# A minibinder for hypoxanthine phosphoribosyltransferase

The binder covers a surface of Spirochaetaceae hypoxanthine phosphoribosyltransferase where strands, loops and helices present a mix of charged, aliphatic and aromatic side chains. All structures and changes in binding here are computed predictions, not experimental observations.

Target sequence: MEKEDSSVFINDEGARYRLEEMISNEKVHGIVRGLADDISNRYREAGSVHLVGLLKGSFVFMADLIRAISIPVTVDFMAVTSYLGTESTGEVKILKELNEPIHGLNVVIVEDIIDTGLTLSKTLALLETRAPADLKVCTLLDKIDRRKTPIDIEFNGIVIPDEFIVGYGIDYQQRHRELDRIDRVKFL

Starting binder, 66 residues: NELKEEFIDAFDEVSEVFKDSEDEEDQKAYDKMQPLYYRIKDNGGDDEAMQEFIDLASQILEKKRQ

Predicted starting complex, target first:
């Protein structure tokens, strides 16, 4: 059941909007615990798992996820973009490289949300060339209706409709990242 | 329909180029385009508004390629 926030917000351009609860605090944390259990079970015999968070929106999800995983976890972060002008081909550009090599590691890429999958698909192809022992994807939110290229999502939190959302690290003009739930943005 | 597909594709291309860019002007461009897309989509996708969005997306993508 959706809840409406009666507060009116104003963006940097003067447009007014409201927030409507889409996924409650309790449900978000339940999904995160479920994903953590699935990851723990998948890698229990290996004894550890290496999580690579894609910056910036995943940082809240990553923080809660690693505290809920019941096996040893190591963490790294990476930032990538698809940038037409730099490579002239629209290929992936690494903005922040991994601090540690992933060769031989069981790697799970952590995303807050997957939409078209285009940048992620290229990132996965790049990371495969670094010979991890395993390379899987975990996402909190899946906008499958926006998908343009297949992505194998081993740890899929929840499928959501194609709506403008904020909260749980996801922002609009740097606002609303601190919400402990996920809201949809509705312009007035 | 064909216009609606172009509207969606325009936003997908804008997202691919601008969403995670390190450039502050690119981030501002994305912050402008994302809400506009969803406002049009949420209001039923008026053809004129969709065409205006497509034209704007083309303009900012063309400028970026220069």
């Amino acid at each position: 059941m959706e809840k409406e926030d009666s507060s009116v917000f104003i963006n940097d351009e003067g447009a007014r909007y409201r927030l409507e609860e889409m996924i409650s605090n309790e449900k978000v944390h339940g999904i995160v615990r479920g994903l953590a259990d699935d990851i723990s079970n998948r890698y229990r015999e290996a004894g550890s798992v290496h999580l690579v968070g894609l910056l910036k929106g995943s940082f809240v999800f990553m923080a809660d996820l690693i505290r809920a995983i019941s096996i040893p976890v190591t963490v790294d972060f990476m930032a990538v973009t698809s940038y037409l002008g730099t490579e002239s081909t629209g290929e992936v550009k690494i903005l922040k490289e991994l601090n540690e090599p992933i060769h031989g590691l069981n790697v799970v890429i952590v995303e807050d949300i997957i939409d078209t999958g285009l940048t992620l698909s290229k990132t996965l192809a790049l990371l495969e060339t670094r010979a991890p022992a395993d390379l899987k994807v975990c996402t909190l939110l899946d906008k499958i209706d926006r998908r343009k290229t297949p992505i194998d999502i081993e740890f899929n939190g929840i499928v959501i409709p194609d709506e403008f959302i904020v909260g749980y690290g996801i922002d609009y003009q740097q606002r609303h990242r601190e919400l402990d739930r996920i809201d949809r943005v509705k312009f007035l | 329909n064909e216009l609606k597909e172009e509207f969606i594709d325009a936003f997908d291309e804008v997202s691919e180029v601008f969403k995670d860019s390190e450039d502050e002007e690119d981030q501002k461009a994305y912050d402008k385009m994302q809400p506009l897309y969803y406002r049009i989509k949420d209001n039923g996708g008026d053809d004129e508004a969709m065409q205006e969005f497509i034209d704007l997306a083309s303009q900012i993508l063309e400028k970026k390629r220069q």

Every swap is in the binder. Each mutant is compared with its parent, the best design so far.

## Helix 1 and its neighbors

Q: What comes of phenylalanine 11 to lysine, aspartate 12 to glutamate and tyrosine 37 to aspartate?

A: The mutant scores below the parent. Phe11 packs against the target's Arg146, where Lys11 brings a like charge. Asp12 forms salt bridges with target Arg146 and Lys148, but Glu12 keeps only the latter. Asp37 makes no lasting contact, and the binder shifts. Repulsion and the lost bridge may both contribute.

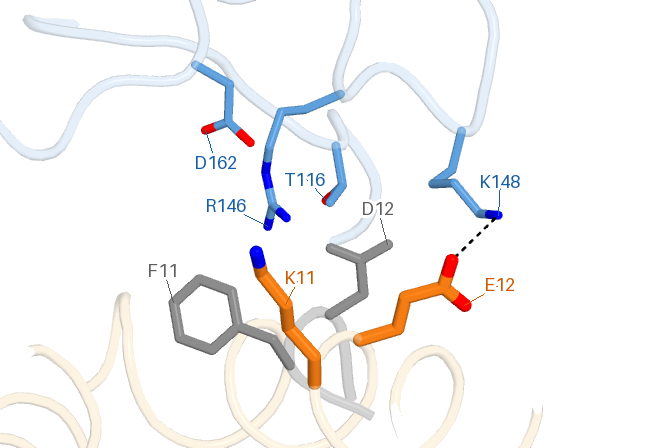
Aspartate 12 to glutamate and phenylalanine 11 to lysine near Arg146 and Lys148, with old side chains gray, new ones orange and target residues blue. In every panel, a dashed line is a polar contact in that particular model; the text goes by what most predictions agree on, which may be fewer bonds.

Q: How do phenylalanine 11 to proline, glutamate 16 to tryptophan and glutamine 34 to asparagine fare?

A: They are predicted to destabilize the complex greatly. No reliable binding arrangement emerges, so the new contacts are unknown. Proline lacks a backbone amide hydrogen and may disrupt helix 1.

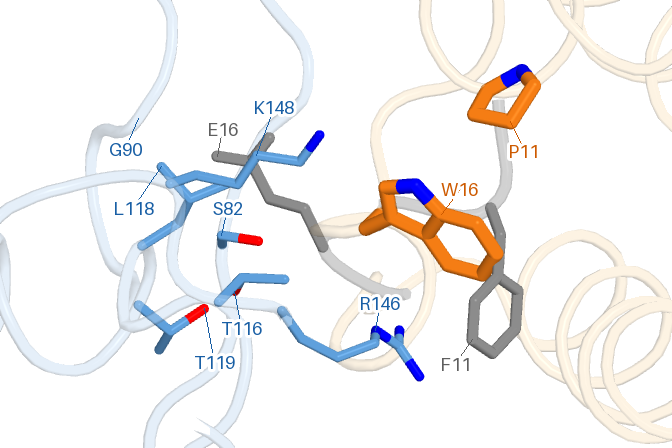
Glutamate 16 to tryptophan and phenylalanine 11 to proline near target Leu118 and Arg146.

Q: What about glutamate 16 to glutamine, aspartate 20 to tyrosine and arginine 39 to glycine?

A: This mutant scores below the parent. Gln16 hydrogen-bonds to target Ser82 but gives up the salt bridge to Lys122. Tyr20 only grazes the target, and Gly39 loses arginine's packing against target Phe187. Either loss could matter.

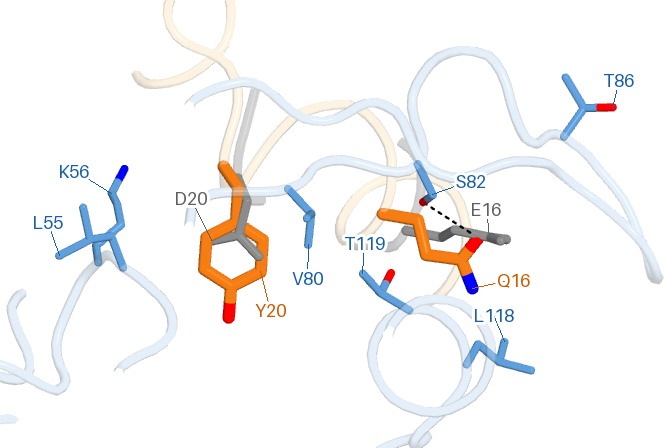
Glutamate 16 to glutamine and aspartate 20 to tyrosine near target Val80, Ser82 and Leu118.

Q: What follows from glutamate 16 to phenylalanine, glutamate 22 to aspartate and glutamine 34 to lysine?

A: Together they are predicted to stabilize the complex, and this mutant becomes the parent. Phe16 trades a salt bridge for packing against target Ser82, Tyr83, Gly90, Leu118 and Lys122. Asp22 and Lys34 keep their predecessors' contacts with target Leu95 and Phe164, respectively. A ring covering nonpolar surface is a plausible explanation, though no swap is tested alone.

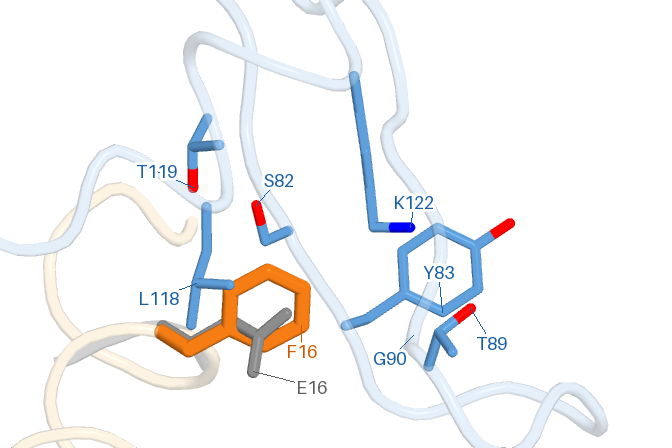
Glutamate 16 to phenylalanine among target Ser82, Tyr83, Gly90, Leu118 and Lys122.

Q: Where do aspartate 9 to arginine, aspartate 12 to serine and aspartate 31 to phenylalanine lead?

A: The result scores far below the parent, with no dependable placement of the binder. The parent's Asp9 and Asp12 both pair with target Lys148, so removing both acids and adding a positive charge probably hurts.

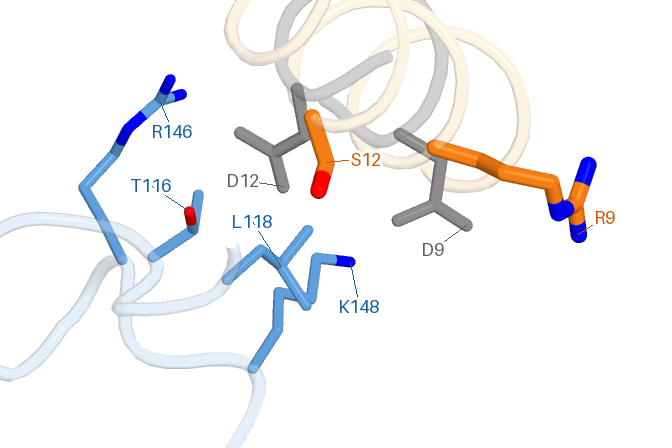
Aspartate 12 to serine and aspartate 9 to arginine near target Arg146 and Lys148, overlaid on the parent's pose.

## Helix 2 and the binder's tail

Q: What does aspartate 31 to tyrosine do alone?

A: It is predicted to destabilize the complex. Asp31 rests against target Gln173, whereas Tyr31 merely brushes Asp171. The binder's Lys32 and Pro35 also lose contact with target Glu13 and Phe164, respectively, suggesting that the ring fits this polar spot poorly.

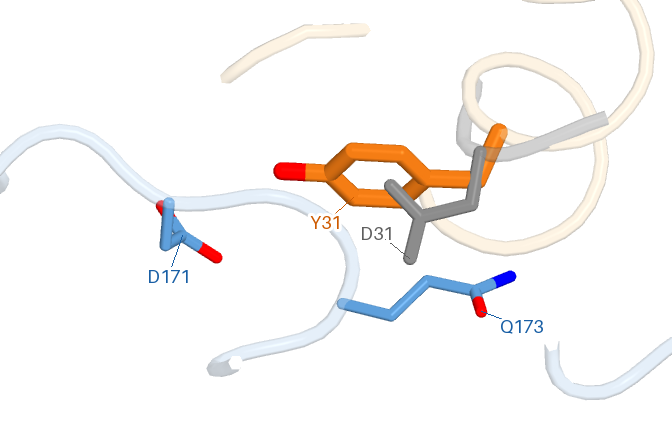
Aspartate 31 to tyrosine beside target Asp171 and Gln173.

Q: How do aspartate 12 to valine, lysine 32 to glutamate and lysine 41 to leucine compare?

A: They score far below the parent, and the binder's position is uncertain. Valine cannot form Asp12's salt bridges, Glu32 might repel target Glu13, and leucine cannot make Lys41's hydrogen bond to the backbone of target Asp162.

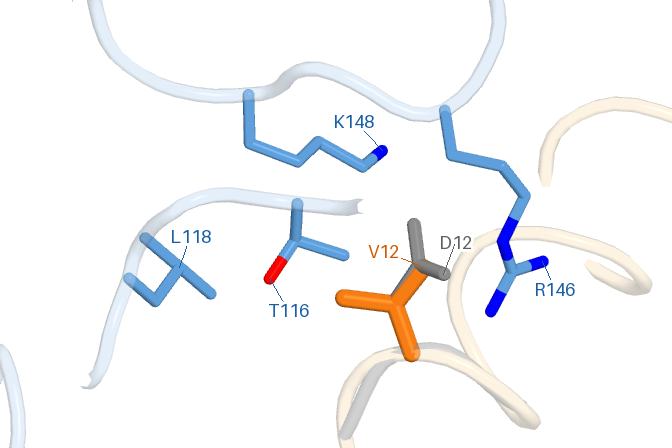
Aspartate 12 to valine near target Arg146 and Lys148, overlaid on the parent's pose.

Q: What happens with phenylalanine 11 to asparagine, proline 35 to threonine and leucine 61 to valine?

A: The mutant scores about level with the parent, which stays. Asn11 scarcely reaches target Arg146, and Val61 loses a marginal contact with target Leu84. Thr35 leaves target Phe164 but still meets Phe187 and hydrogen-bonds to Tyr172. Gains and losses may cancel.

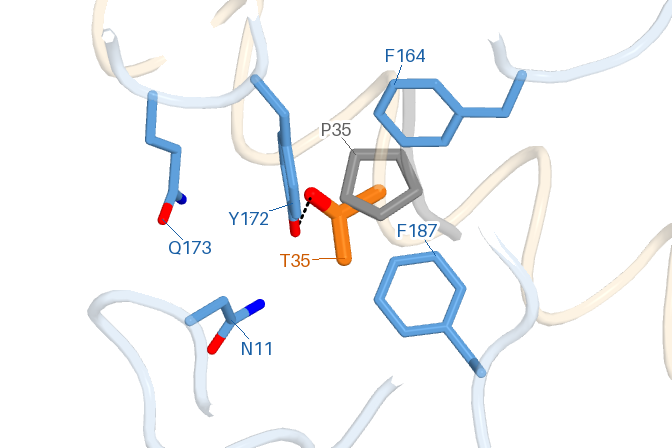
Proline 35 to threonine near target Phe164, Tyr172 and Phe187.

Q: What is the effect of arginine 65 to aspartate?

A: Predicted stability is essentially unchanged, and the swap is not kept. Arg65 lies against target Leu84 and Asp65 does not, so this tail contact seems to contribute little.

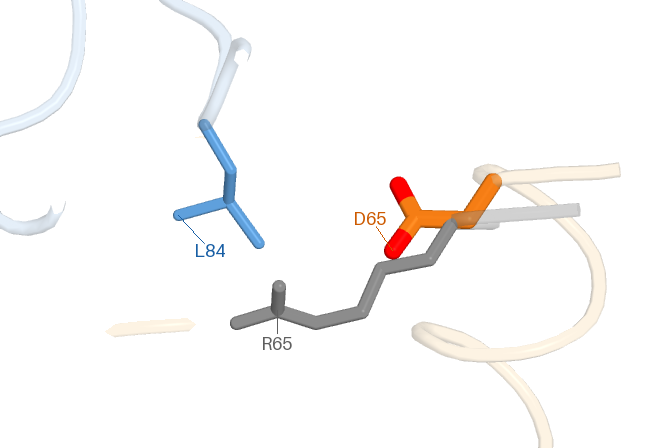
Arginine 65 to aspartate near target Leu84.

Q: And proline 35 to methionine?

A: This swap scores above the parent and is carried forward. Pro35 touches target Phe164, Tyr172 and Phe187, while Met35 retains only Phe187. The binder's Lys32 leaves target Glu13, but its Arg39 gains a hydrogen bond to the backbone of target Leu188. Methionine may improve the nonpolar fit or let helix 2 settle. Removing proline is probably not the whole story, since the Thr35 mutant shows no net gain.

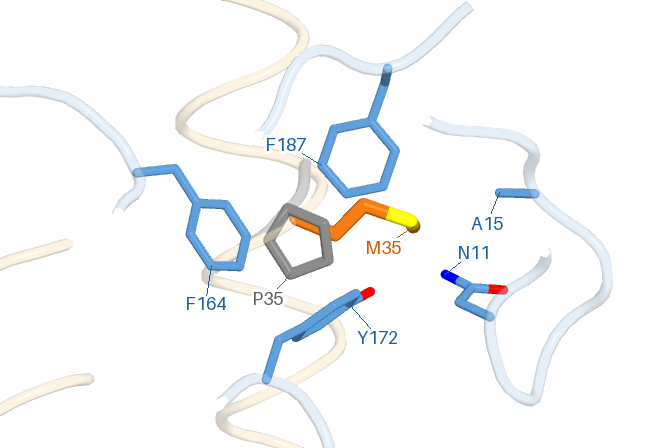
Proline 35 to methionine near target Phe164, Tyr172 and Phe187.

## Contacts across both helices

Q: What results from phenylalanine 11 to leucine, aspartate 12 to asparagine and phenylalanine 16 to aspartate?

A: The combination is predicted to destabilize the complex severely. Leu11 still packs against target Arg146, but Asn12 replaces its predecessor's salt bridges with hydrogen bonding to that arginine. Asp16 hydrogen-bonds to target Ser82 and Thr116 while losing Gly90 and Lys122. These polar bonds apparently cannot make up for the lost charge pairing and ring.

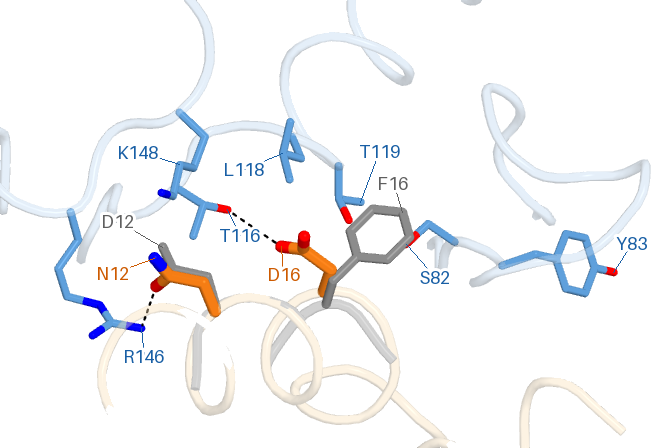
Phenylalanine 16 to aspartate and aspartate 12 to asparagine near target Ser82, Thr116 and Arg146.

Q: How does arginine 39 to phenylalanine fare?

A: Alone, it scores far below the parent. Phe39 still packs against target Phe187 but cannot hydrogen-bond to the Leu188 backbone. That residue ends the target chain shown, so a long, positive hydrogen-bond donor may suit it especially well.

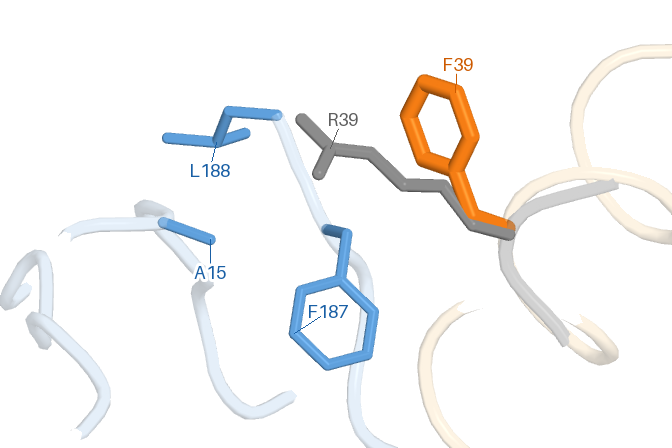
Arginine 39 to phenylalanine beside target Phe187 and Leu188.

Q: What about aspartate 12 to glutamate, valine 17 to isoleucine and aspartate 42 to threonine?

A: A large destabilization is predicted. Glu12 keeps the aspartate's contacts this time, and Ile17 touches target Tyr83 as well as Leu84. Thr42 loses the salt bridge to target Lys186. That is the visible cost, though it may not explain so large a drop.

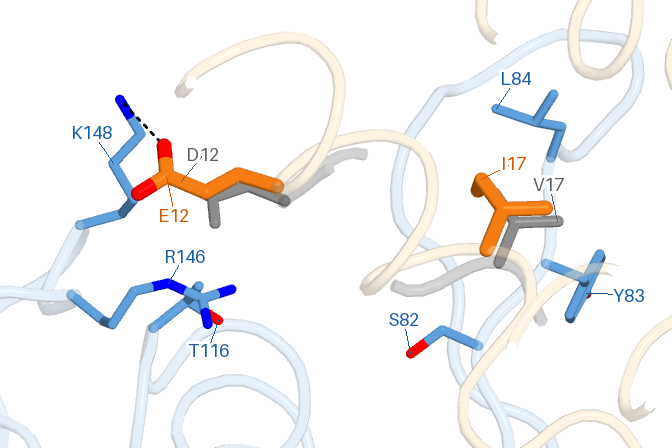
Aspartate 12 to glutamate and valine 17 to isoleucine near target Tyr83, Leu84, Arg146 and Lys148.

Q: What do tyrosine 37 to tryptophan, arginine 39 to isoleucine and aspartate 42 to glutamate yield?

A: The mutant scores far below the parent, without a trustworthy bound arrangement. Tyr37 has little target contact to lose, and Glu42 preserves the charge. Ile39 is a likely contributor because, like phenylalanine, it cannot supply arginine's hydrogen bond.

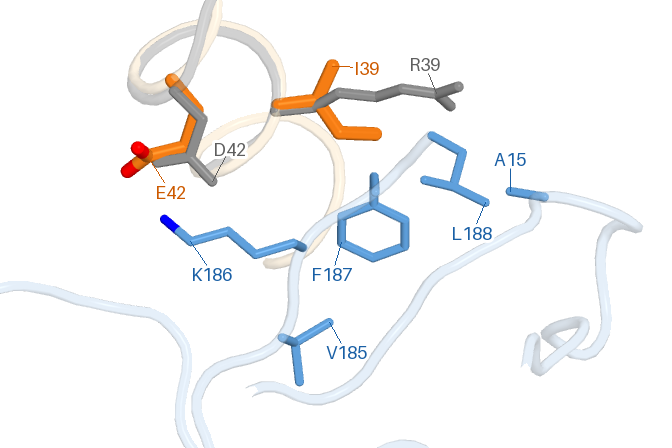
Aspartate 42 to glutamate and arginine 39 to isoleucine near target Lys186, Phe187 and Leu188, overlaid on the parent's pose.

Q: What comes of phenylalanine 16 to leucine, aspartate 20 to lysine and serine 21 to leucine?

A: They are predicted to destabilize the complex sharply. Leu16 keeps target Ser82 and Leu118 and adds Thr119, but loses Gly90 and Lys122. Lys20 hydrogen-bonds to the backbone of target Leu55, while Leu21 finds no steady partner. The binder's Lys19 also loses its salt bridge to target Asp115, so the missing ring may be only part of the cause.

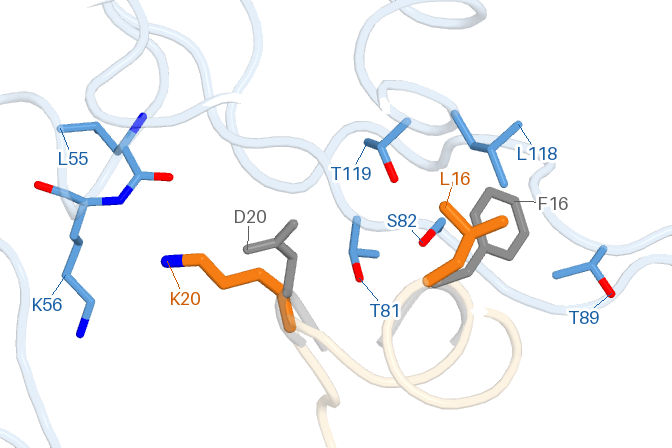
Phenylalanine 16 to leucine and aspartate 20 to lysine near target Leu55, Ser82 and Leu118.

## What the target wants

The best design carries Phe16, Asp22, Lys34 and Met35. It scores far above the start, with a confidently predicted interface.

Final binder: NELKEEFIDAFDEVSFVFKDSDDEEDQKAYDKMKMLYYRIKDNGGDDEAMQEFIDLASQILEKKRQ

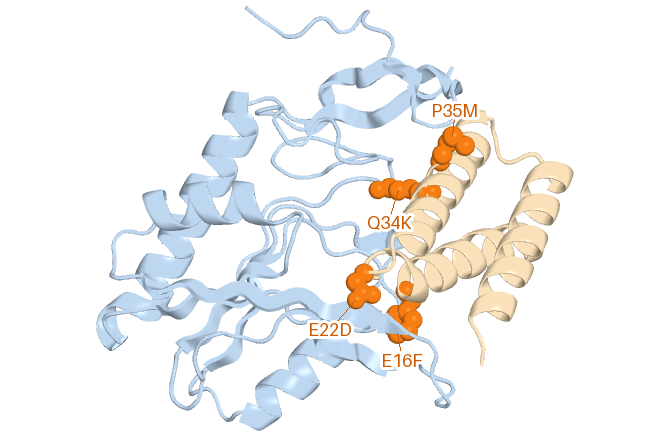
The final complex, with the target pale blue, the binder pale orange and side chains that differ from the start as orange spheres.

On helix 1, the predictions favor aspartates at positions 9 and 12 facing the target's basic Arg146 and Lys148 patch, and phenylalanine at 16 against target Leu118 and Lys122. These preferences rest on combined swaps.

On helix 2, single swaps favor aspartate over tyrosine at 31, methionine over proline at 35, and arginine over phenylalanine at 39, the latter two positions meeting target Phe187. Asp42 opposite target Lys186 also seems worth keeping. The binder's Tyr38 hydrogen-bonds to target Lys143 and Asp162 but is never varied, while position 65 appears tolerant.

The predictions argue against positive charge near the basic patch, proline within these helices, and nonpolar replacements for side chains that make salt bridges or hydrogen bonds, with position 16 the exception.